Designing a minibinder against arsenate reductase

This site on arsenate reductase from Vibrionaceae poses a problem of mixed chemistry. Its largely helical surface sets oily and aromatic side chains among acids and bases, so a binder must cover nonpolar groups while compensating any charges it takes out of water.

The target sequence: MKILFICRHNSCRSILAEAIAKRFLPDRFEVRSAGSEPLGELHPYISNYIEAMGLFPCDFRSKSWEELTDYHPDIVISVCDQQHGEACPNWLADGIRVNWDINNPLEDSVSQQEFDELCHKASASLKQRIDKLSGYYFENMERDEIIRALENLHDR

The starting binder, 92 residues long: GAADRASDAEIRELARAILEEMRYHRREIREALASPPEPEARAEHAFLSFEFALGMNLISKGLRNSPRARALARELRERFRGFYLEQLRRYR

All structures and outcomes here are computed, and none is measured. Each step makes substitutions in the best binder so far, the incumbent.

Initially, the binder meets the target mainly through helix 2. Its F52 rests against target I20, F24, M53 and K127, and its I59 against target Y49, A52 and D116. Binder H45 and S49 hydrogen-bond to target D131 and K127, respectively.

Step 1. The binder bearing E38L and S49A is predicted to engage the target far less tightly than the starting design. Binder loop residue E38 only grazes target Y137, while S49 supplies the hydrogen bond to target K127, which an alanine side chain cannot make. That loss may matter, but the variant has no reliable bound position and neither substitution is isolated. The starting design stays.

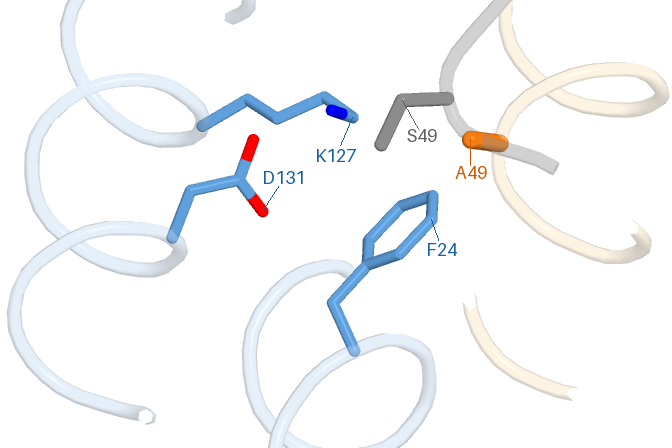
S49A is shown with target F24, K127 and D131, with the old side chain gray, the new one orange and target residues blue. Here and below, any dashes link polar atoms that lie close in one sampled model; the text counts only contacts that most of the models share.

Step 2. Following Y24D and I59R, the target is expected to be bound worse than by the incumbent. Binder position 24, in helix 1, makes no lasting contact in either form. R59 keeps the isoleucine's packing partners and adds a salt bridge to target D116. Stripping water from arginine may cost more than the bridge repays, or Y24D may unsettle the binder. Neither is kept.

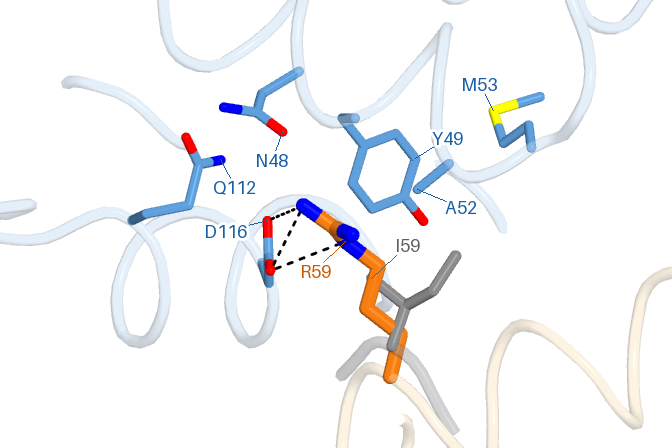
I59R is shown with target Y49, A52 and D116.

Step 3. Consider M56G with Q87E: the pair helps predicted binding. In helix 2, binder M56 leans on target H120, whereas glycine only brushes target M53 and H120. Binder position 87, in helix 3, has no steady partner before or after. Elsewhere, binder L48 gains packing with target F24, binder E51 a salt bridge with target R23, and binder F52 contact with target S123. Removing the methionine plausibly lets the helix settle more closely. Both substitutions carry forward.

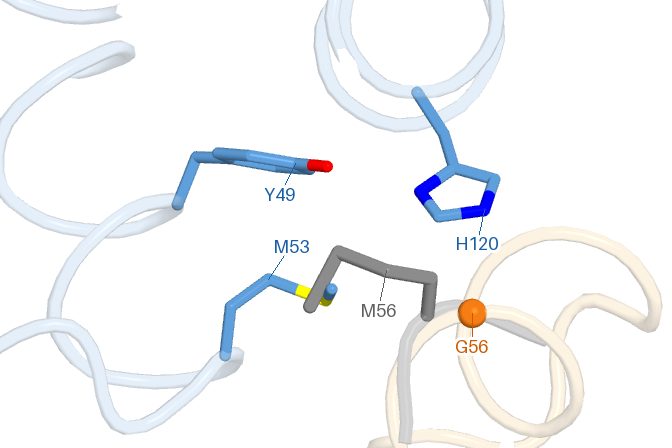
M56G is shown with target Y49, M53 and H120.

Step 4. For L48A with G55A, predicted binding moves in no clear direction. Both lie in helix 2. Binder A48 still reaches target F24, and the new methyl at 55 turns a glancing contact with target M53 into packing, although binder I59 loses M53. The changes may simply offset each other, and the incumbent stands.

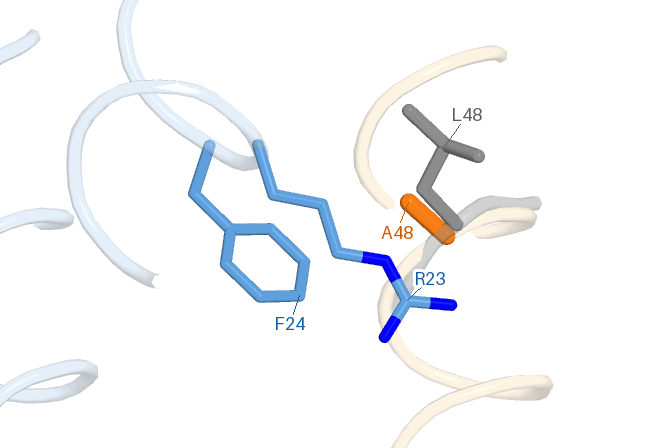
L48A is shown with target R23 and F24.

Step 5. I59Y brings essentially no computed change from the incumbent. The tyrosine retains target Y49, A52 and D116 but loses M53. Also gone are binder E51's bridge to target R23 and binder R64's hydrogen bond to the backbone of target N48. The ring appears to fit without net benefit, so isoleucine stays.

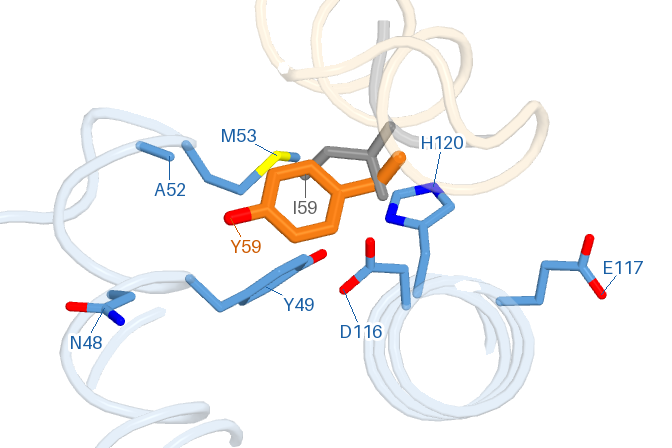
I59Y is shown with target Y49, A52, M53 and D116.

Step 6. The binder with H45I and G55L is predicted to underperform the incumbent by a wide margin. Binder H45, in helix 2, lies against target F24 and D131 and hydrogen-bonds to the latter, a bond isoleucine cannot offer. Leucine adds bulk where binder G55 just meets target M53. Either could be costly, but the variant cannot be placed with confidence, so its contacts are unknown. Both are dropped.

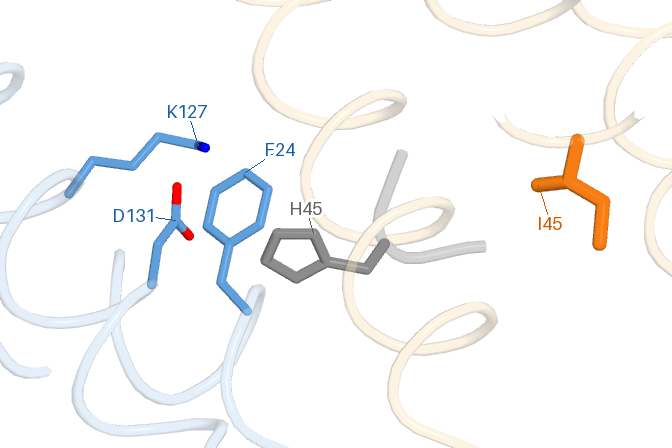
H45I is overlaid on the earlier design's pose, with target F24, K127 and D131.

Step 7. The binder bearing I59Y and A73G is modelled to engage the target about as tightly as the incumbent. This time the tyrosine contacts target A52, M53 and D116, giving up Y49. Binder position 73, in helix 3, has no persistent contact either way. Tyrosine again seems merely tolerated at 59, and the incumbent remains.

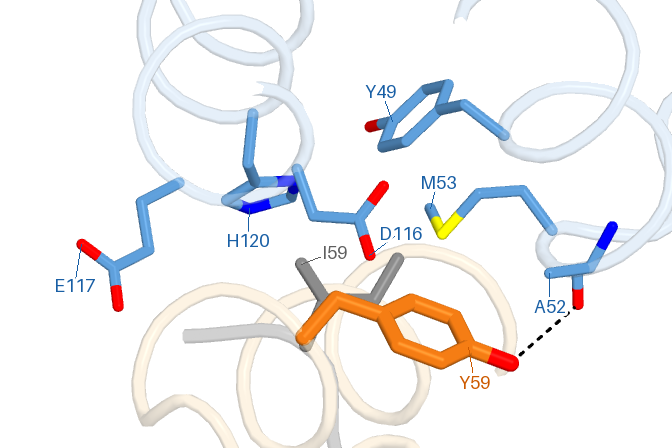
I59Y is shown with target Y49, A52, M53, D116, E117 and H120.

Step 8. Following G55Y and I59K, the target is expected to be bound far worse than by the incumbent. A large ring replaces the glycine beside target M53, and a charged chain replaces the isoleucine lying on target Y49, A52, M53 and D116. No dependable arrangement emerges, so crowding and charge burial are only candidate explanations. Neither substitution survives.

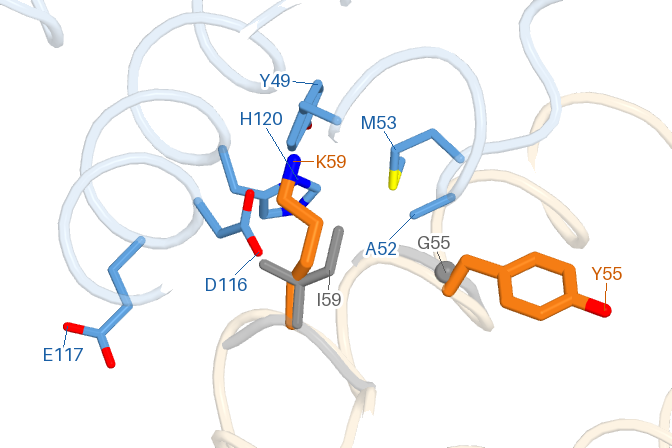
I59K and G55Y are overlaid on the earlier design's pose, with target Y49, A52, M53 and D116.

Step 9. Consider L48G with R64G: the pair helps predicted binding. Binder position 48 trades packing on target F24 for faint contact with target R23, F24 and L55. Binder loop position 64 gives up its hydrogen bond to target N48 and its bridge to target D116, and now only skims target A52. Binder F52 also loses target F24. In return, binder E44 bridges to target R23, binder I59 reaches target H120, and binder R70 meets target A52. Trimming may let other side chains seat better, though the credit cannot be divided. Both glycines join the incumbent.

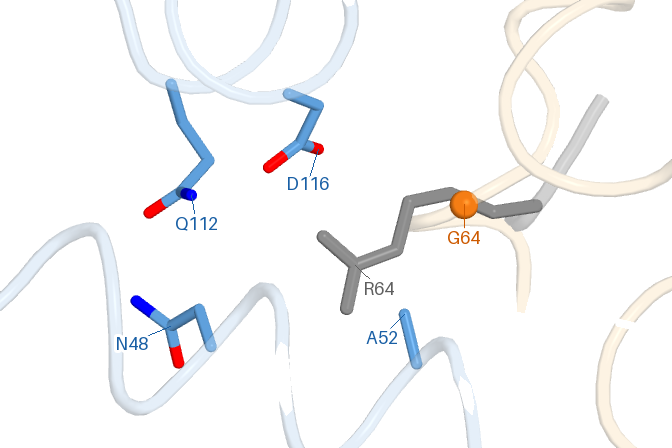
R64G is shown with target N48, A52, Q112 and D116.

Step 10. For G56L with G64R, predicted binding moves sharply downward. Where the glycines hardly make contact, binder L56 presses on target M53 and H120, and binder R64 meets target A52 and bridges to D116. Binder F52 exchanges target H120 and A124 for I20 and F24, and binder I59 also loses H120. Together with step 3, this suggests that bulk at 56 props the helix away, although neither step isolates that position. The glycines stay.

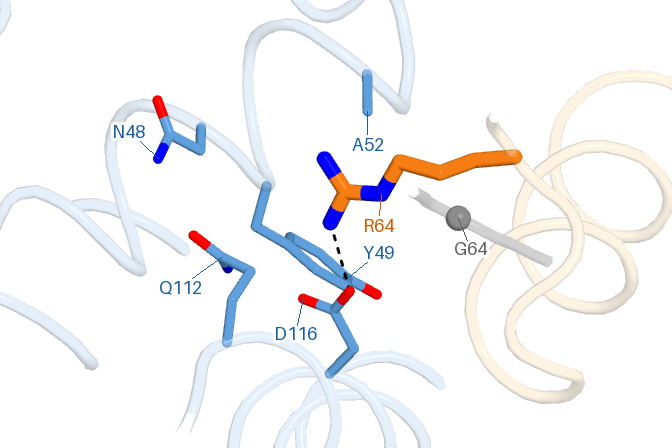
G64R is shown with target N48, A52 and D116.

Step 11. F47S is a computed regression from the incumbent. Binder F47, in helix 2, only grazes target R23, and serine has no steady partner. Yet the binder shifts: its F52 again swaps target H120 and A124 for I20 and F24, and its I59 swaps target H120 for A52. The ring's own contact does not explain this, so it may support the helix's placement indirectly. F47 is retained.

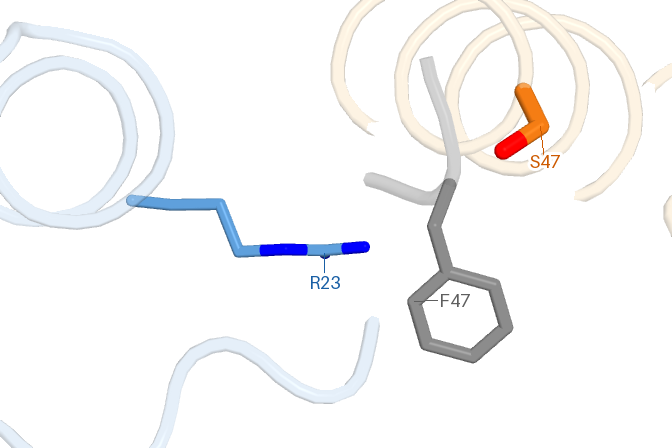
F47S is shown with target R23.

Step 12. The binder with G55V is predicted to underperform the incumbent. Valine packs against target M53 and H120, where glycine scarcely reaches M53. Binder E38 gains a hydrogen bond to target Y137 and binder I59 gains target E117, but binder F52 loses M53. The branched side chain may disturb its neighbour's fit, a reminder that added contacts need not improve a design. G55 stays.

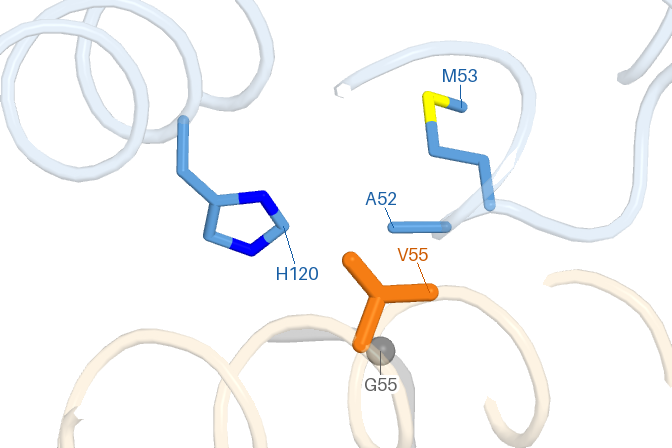
G55V is shown with target A52, M53 and H120.

Step 13. The binder bearing H45S and F47R is modelled to engage the target less tightly than the incumbent. Serine loses the histidine's packing on target F24 and its hydrogen bond to target D131. Binder R47 puts a positive charge near target R23, and binder E44's bridge to that arginine disappears. Lost contact and repulsion could both contribute, and neither substitution is kept.

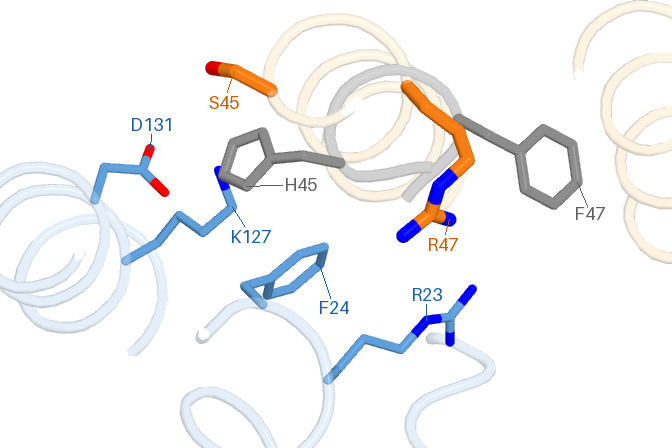
H45S and F47R are shown with target R23, F24, K127 and D131.

Step 14. Following S49D, the target is expected to be bound better than by the incumbent. At this helix 2 position, the hydrogen bond to target K127 becomes a salt bridge. Binder H45 also regains packing on target D131, and binder F52 on target F24. The new carboxylate lies near the negative D131, but the gains apparently outweigh that repulsion. S49D carries forward.

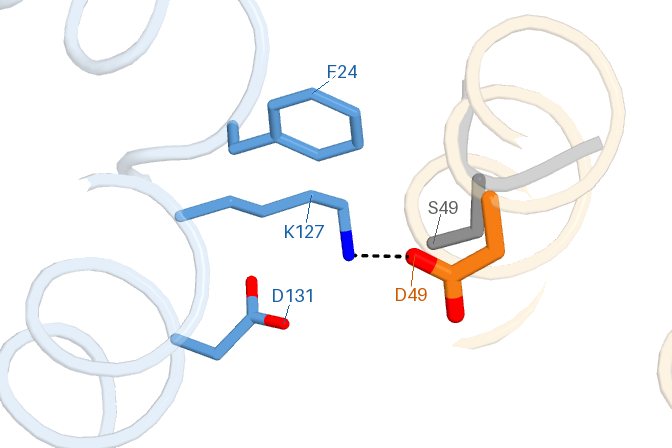
S49D is shown with target F24, K127 and D131.

Step 15. Consider F52L with G55Y: the pair greatly hurts predicted binding. Binder F52 spans target F24, M53, H120, S123, A124 and K127, while leucine keeps only F24 and K127. Binder Y55 spreads over target A52, M53 and G54, and binder E51 loses target L55. Both the missing ring at 52 and the bulk at 55 are plausible causes. The incumbent holds.

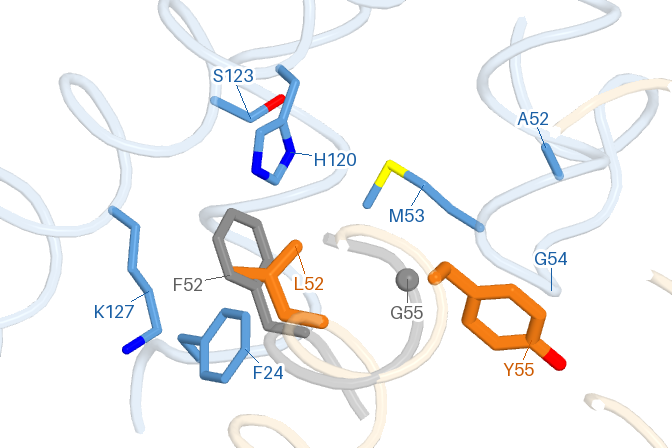
F52L and G55Y are shown with target F24, A52, M53, H120 and K127.

The best design carries L48G, S49D, M56G, R64G and Q87E. It is predicted to bind far better than the start, with a confidently modelled interface.

Its sequence: GAADRASDAEIRELARAILEEMRYHRREIREALASPPEPEARAEHAFGDFEFALGGNLISKGLGNSPRARALARELRERFRGFYLEELRRYR

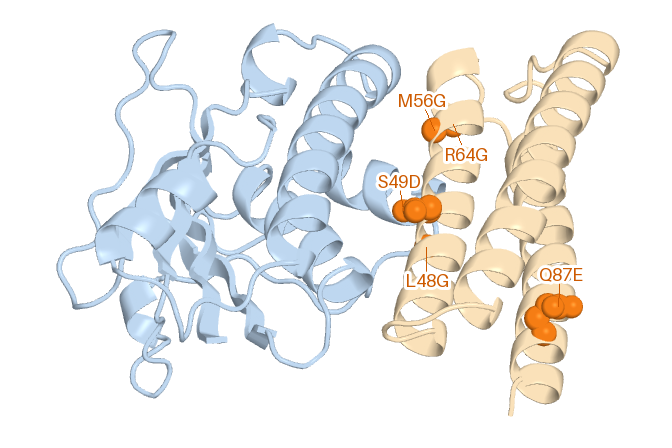
The final complex is shown with the target pale blue, the binder pale orange and side chains that differ from the start as orange spheres.

The predictions favor a binder helix with a broad aromatic at 52 and an uncharged packing residue at 59, where isoleucine and tyrosine fare alike. Around these they favor histidine at 45 for target F24 and D131, aspartate at 49 for target K127, and phenylalanine at 47. Binder E44 and E51 supply acids for target R23, while in helix 3, binder R70 rests on target A52 and binder R77 hydrogen-bonds to the backbone of target M53.

The predictions also favor leaving room, with glycine or alanine at binder position 55 and, on the evidence of paired substitutions only, glycine at 48, 56 and 64. They disfavor anything larger than alanine at 55 and, again from paired changes, bulk at 56 or positive charge at 47 or 59.